Tuning a minibinder against a DUF4031 protein

The starting design is a 77-residue helical minibinder, lying mainly with its second helix against a DUF4031 domain-containing protein from Micromonosporaceae. All structures and effects here come from computation, and none from experiment.

Target sequence: MSVYVDNARIPARVNRINGRWSHLTADTVEELNAFAARLGLRPEWFQTCKRKCHSTMPCVHWHYDVTDSKRTEAIAAGAQPIDLRTWAEITKARREAAARTTA

Starting binder: MSEQMFKYLKKNAKKNLSKAELNYMAQLLEAYYLENGYDENEPEFRKIARKFLKLMKKQGVKKDFSSEFEKFLKSLQ

This is the structural model for those sequences.
Amino acid sequence: MSVYVDNARIPARVNRINGRWSHLTADTVEELNAFAARLGLRPEWFQTCKRKCHSTMPCVHWHYDVTDSKRTEAIAAGAQPIDLRTWAEITKARREAAARTTA
Amino acid sequence: MSEQMFKYLKKNAKKNLSKAELNYMAQLLEAYYLENGYDENEPEFRKIARKFLKLMKKQGVKKDFSSEFEKFLKSLQ
């Protein structure tokens, strides 16, 4: 299994929806987008972080934001539930891998 | 999302928090640090982290953090 959904549940308003939001991600962008499409997520909801990554390396924080109900659907469809620390470690590993290829 | 996480941390650094809320905020603080490959020279994050660390000590909240984050927190004191 190569798709993950965390338990961040950050209270926020995203796309005019108030909710608790978690990160859906995967081993590759291709796997993430294919999985997201199967869940009915729209491609324009794909998120990147521009601030830290934007000038020198590709974004490593790519994900979809999901509410608690969509998180439940993702798990039922095969996404691995992870905690927020594991989400952060995934992005750290991506950053470290990117650094190795430029060194 | 890192921006949403940081905004939520910043907003809640100004509030009276329950122990449960503070424990949740501590989890977000650690994740933000680890997620961003923290630059120790980011003064705004350091300021926020110090505020939460002080609140945790005042309210008696203990949390097991990763060794990397524990090392960072010690550097703030």

On the binder's second helix, L28, A31 and L34 rest against target L84 and A88, E30 forms a salt bridge with target R85, and E35 reaches target H61, W87 and R95. Binder Y24 hydrogen-bonds to the backbone of target A8 and R9. Near the binder's N-terminus, M1, M5 and Y8 cover target strand residues, and in its fourth helix E68 pairs with target K92. Every swap is in the binder, and each mutant is compared with its parent, the leading design at that point.

The first mutant combines M1L, Y24M and Q27Y. In the parent, M1 lies against target W21, H23 and D65, Y24 makes its backbone hydrogen bonds, and Q27 grazes target L84. These swaps are expected to lower affinity, so the parent stays. The model cannot place the mutant reliably. Methionine has no hydroxyl to stand in for tyrosine's, which may matter, but the three effects cannot be separated.

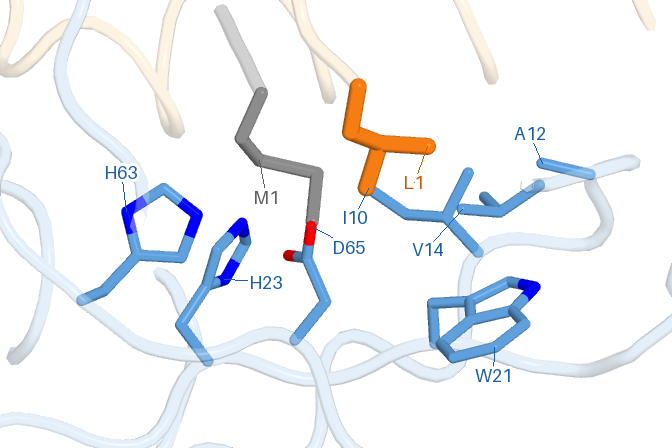
M1L near target W21, H23 and D65, with the old side chain gray, the new one orange and target residues blue. Each close-up shows one of several predicted models, with close polar atoms joined by dashes; some don't hold up in repeat predictions, and the text doesn't count them.

Next come M5P, E30V and E35Q. M5 touches target I10, E30 pairs with target R85, and E35 hydrogen-bonds to target W87 beside H61. Following these swaps, the binder is predicted to bind more weakly, and they are dropped. Its position on the target becomes uncertain. Proline tends to disrupt helices and valine cannot form a salt bridge, so there is more than one suspect.

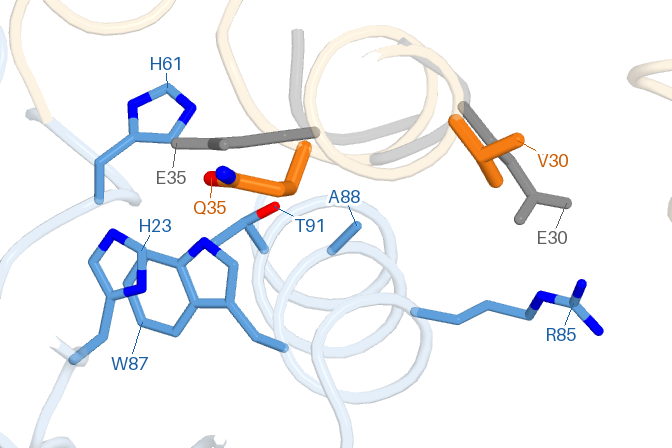
E35Q and E30V, overlaid on the parent's pose, near target H61, R85 and W87.

A31R replaces an alanine that sits against target L84. Once this variant is made, the modelled binder holds the target more loosely, so alanine stays. No dependable binding pose emerges. A long, charged side chain probably fits poorly where a methyl group meets a hydrophobic surface.

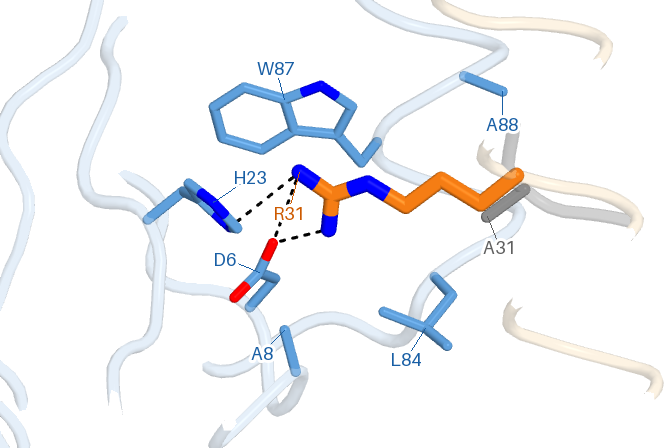
A31R among target H23, L84, W87 and A88.

A31L, E35I and G37S go in together. A31 contacts target L84, E35 engages target H61, W87 and R95, and G37 just brushes R95. For this mutant, the model expects binding to fall, and the parent is kept. L31 still meets L84, I35 trades the W87 hydrogen bond for nonpolar contact with W87 and A88, and S37 hydrogen-bonds to R95. However, binder M1 loses target D65, and binder E68 loses its salt bridge to target K92. The local gains may come at the price of a shifted fit.

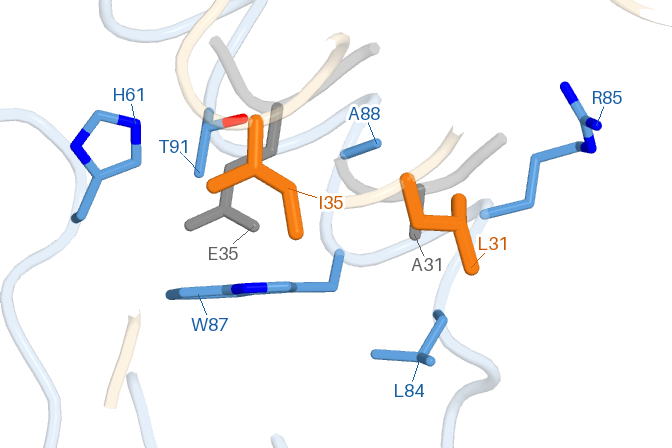
E35I and A31L near target H61, L84, W87 and A88.

Another mutant carries E3I, A31V and D39S. E3 and D39 only skim target R51 and K52, respectively, while A31 rests on target L84. Scored against the target, it shows a predicted loss in affinity and is set aside. The model is unsure where it docks. Valine may crowd position 31, or removing acids near a basic loop may cost some attraction.

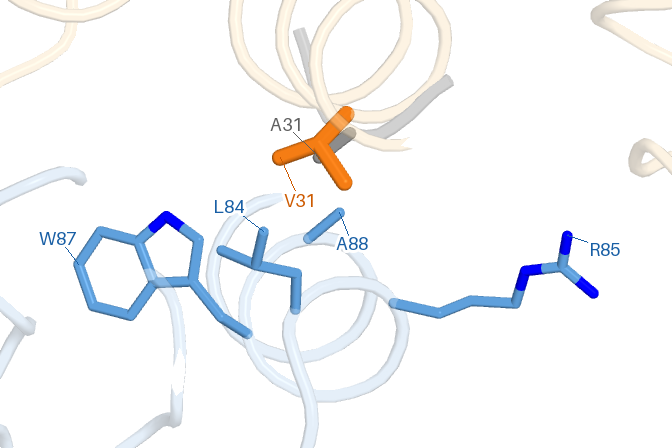
A31V beside target L84, R85, W87 and A88.

M25A shortens a second-helix residue that has no consistent contact with the target. It is expected to raise affinity, and this mutant becomes the parent. A25 also stays clear of the target, but binder E42 gains a salt bridge to target K52. The effect looks indirect, perhaps through alanine's preference for helices or a small adjustment in the binder's own core.

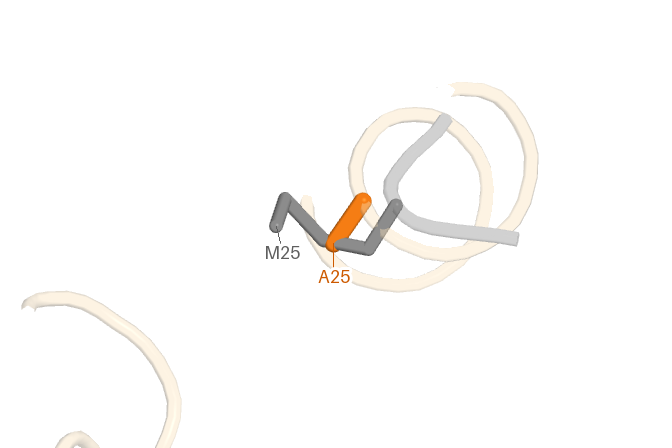
M25A, with no target residue near enough to be drawn.

Y8Q removes a first-helix aromatic ring that lies against target P11. Following the swap, the binder is predicted to bind much more weakly, so tyrosine stays. Q8 still touches P11, and binder L28 even picks up target I10, so the contacts alone do not explain the loss. Aromatic rings stack well on proline, and a flexible amide is probably a poor substitute.

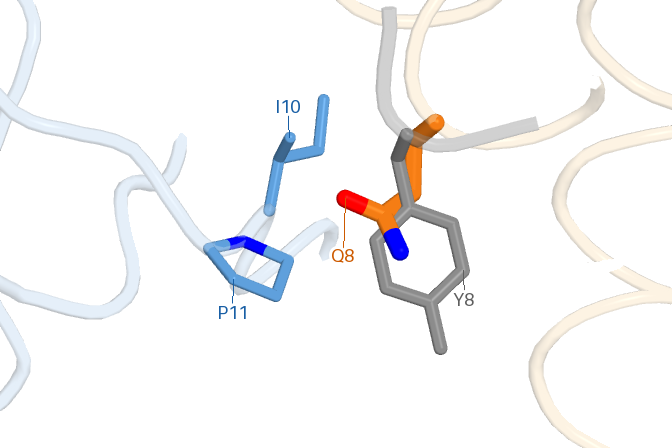
Y8Q next to target I10 and P11.

E35M changes the glutamate that hydrogen-bonds to target H61 and W87, with its backbone bonded to target R95. Once it is adopted, the binder is predicted to bind more tightly, making this the new parent. M35 nestles against H61, W87 and A88, and its backbone bonds to H61 and R95, although binder M1 loses target H23. A flexible nonpolar chain likely suits this recess better than a partly buried charge. The earlier isoleucine reached the same residues, but its companion swaps prevent a fair comparison.

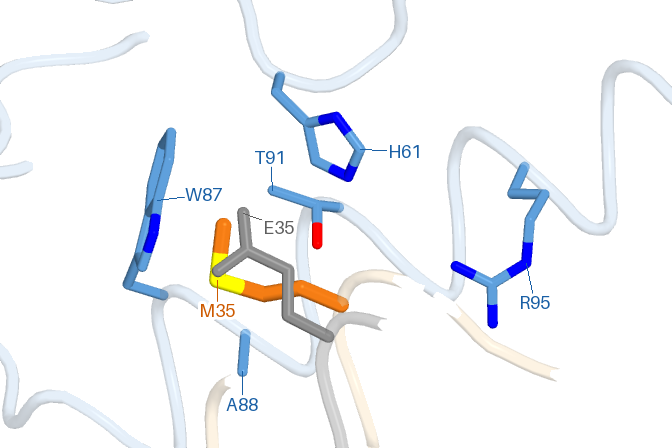
M35 in place of E35, among target H61, W87, A88 and R95.

M35W puts the largest side chain where methionine meets target H61, W87 and A88. The model expects binding to fall sharply, and methionine is retained. W35 touches target H23, H61, W87 and T91, and binder M1 regains H23. However, binder L28 comes off target L84, and binder E30 no longer lies snugly against target R85. The rigid ring may pry part of the helix away.

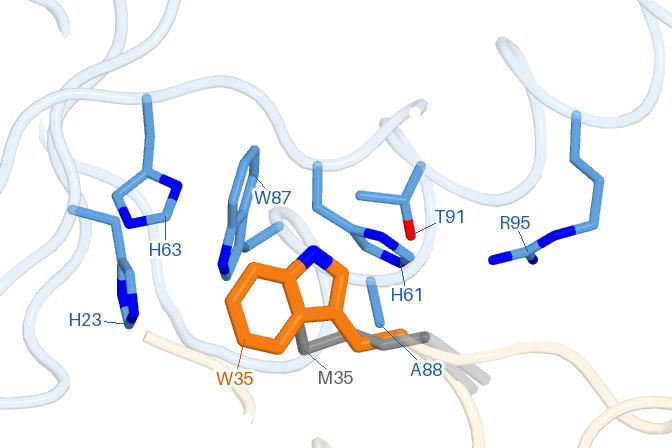
M35W surrounded by target H23, H61, W87 and T91.

M35F offers a smaller ring in place of that same methionine, between target H61, W87 and A88. Scored against the target, it gives a large predicted loss in affinity and is discarded. F35 keeps the backbone hydrogen bonds and touches W87 and A88, but not the H61 surface, while binder Q4 gains target I10. The same L28 and E30 contacts disappear as with tryptophan, suggesting that this recess accepts aromatic bulk poorly.

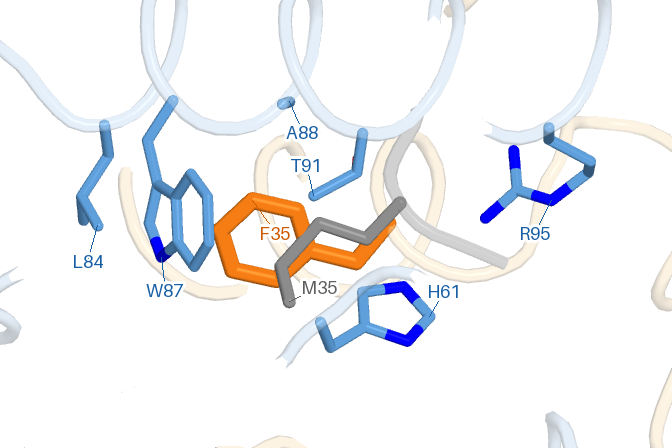
M35F near target H61, W87 and A88.

Q27N trims a glutamine that only grazes target L84. It is expected to leave affinity about intact, and the parent is unchanged. N27 makes the same glancing contact, so the length of this amide seems to matter little.

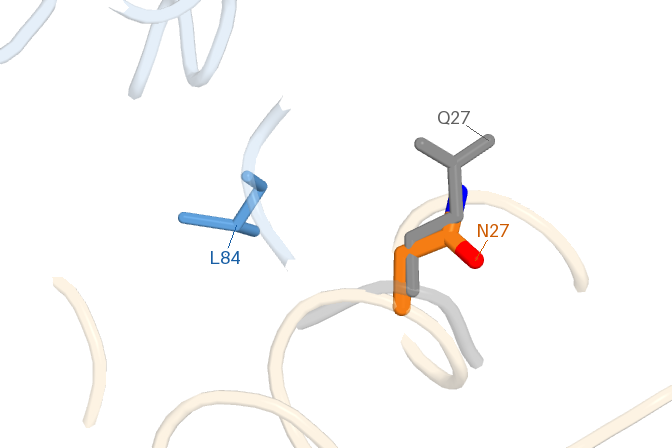
Q27N beside target L84.

A31Y returns to the alanine facing target L84. Following this swap, the binder is predicted to bind far more weakly, and alanine stays. Y31 still touches L84, but binder Y24, L28 and E30 lose their close fit against target P11, L84 and R85, respectively. The ring probably acts as a wedge. Together with the arginine, leucine and valine mutants, this suggests there is little spare room here.

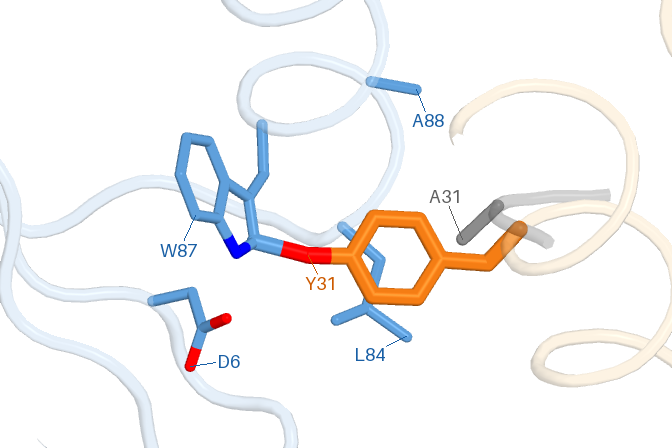
A31Y among target D6, L84, W87 and A88.

N23F, N36Y and L55K are made together. N23 and L55 have no lasting target contacts, while N36 lightly touches target K52, H61 and R95. Once the trio is adopted, the modelled binder grips the target more tightly, and it becomes the parent. Y36 settles against target C49, K52 and H61, and binder M1 gains contact with target I10, W21 and H23. F23 and K55 remain off the interface. A broad ring covering those loop residues is a plausible explanation, but no mutant tests N36Y alone.

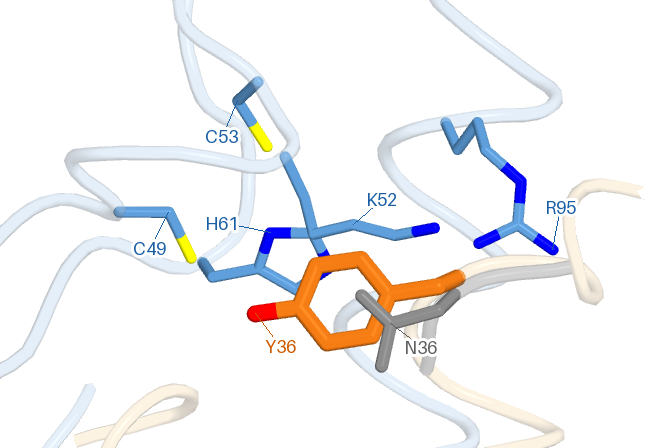
N36Y near target C49, K52 and H61.

L34D changes a leucine that rests on target A88 and bonds through its backbone to target R95. The model expects binding to fall steeply, so leucine stays. D34 only skims target A88 and K92, the backbone bond is gone, and binder E30 loses its close fit against target R85, though binder M1 gains target H63. A short, charged side chain probably cannot replace leucine's hydrophobic cover, and aspartate also favors helices less.

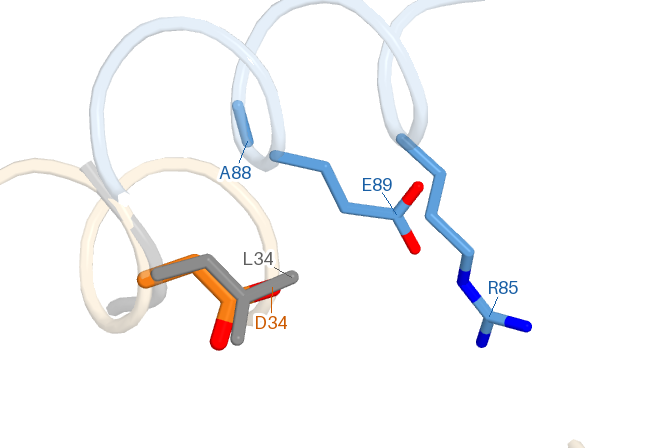
L34D facing target R85, A88 and E89.

D64E lengthens a loop residue whose backbone hydrogen-bonds to target R85. Scored against the target, it shows essentially no change in predicted affinity, and the parent keeps D64. E64 makes the same bond, as one might expect of a contact that does not use the side chain.

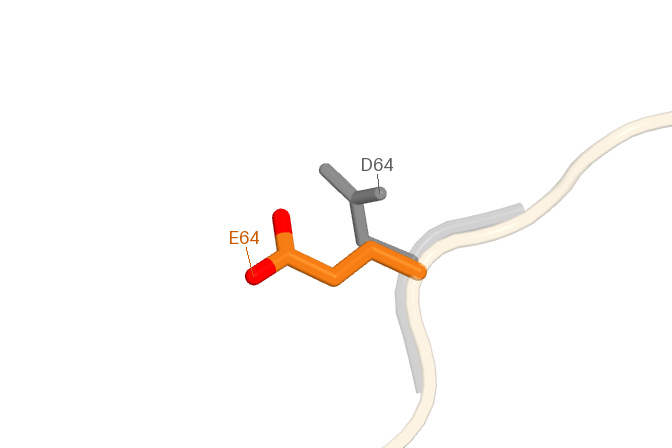
D64E, with no target residue close enough to appear.

Q27K, E30A and E42R alter the binder's charge. Q27 brushes target L84, while E30 and E42 form salt bridges with target R85 and K52. The set is expected to lower affinity and is not kept. K27 still just brushes L84, A30 loses touch with the target, and R42 brings a positive charge near target R51. Binder K63 is no longer close to target R85, but that relief apparently does not offset the lost bridges and new repulsion. The individual shares are unknown.

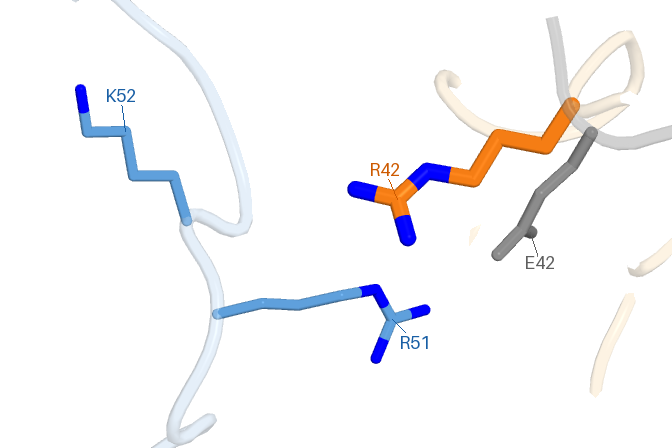
E42R near target R51 and K52.

The best design overall carries N23F, M25A, E35M, N36Y and L55K. Its predicted binding is far better than the starting design's, and its interface is modelled with confidence.

Final binder: MSEQMFKYLKKNAKKNLSKAELFYAAQLLEAYYLMYGYDENEPEFRKIARKFLKKMKKQGVKKDFSSEFEKFLKSLQ

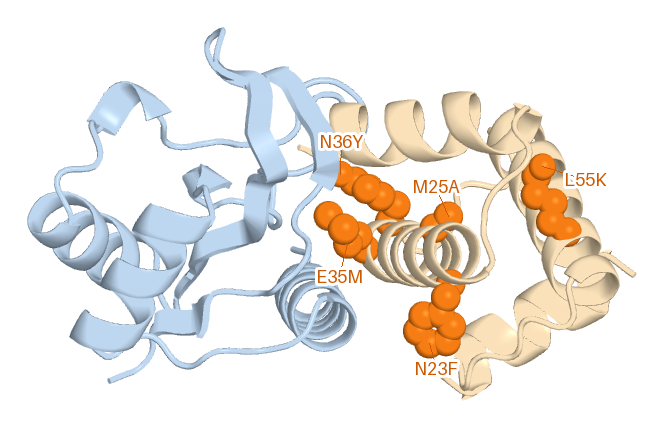
The final complex, with the target pale blue, the binder pale orange and side chains changed from the start as orange spheres.

The predictions favor a binder whose second helix lies close against target L84, W87 and A88, with a small alanine at 31 between leucines at 28 and 34. At 35 they favor flexible, nonpolar methionine, reaching target H61 and W87 while its backbone bonds to H61 and R95. An aromatic ring is preferred at binder position 8, over target P11, and probably at 36, against target C49, K52 and H61. Alanine at 25 appears to help from outside the interface.

Around that core, the favored design keeps M1 and M5 on the target's strands, Y24 bonded to its backbone, and acids at 30, 42 and 68 facing target R85, K52 and K92, though none of these was swapped alone. Conservative changes at 27 and 64 look tolerated. The predictions argue against bulk at 31, rings at 35, aspartate at 34, glutamine at 8 and, more tentatively, positive charge near the target's R51 and K52.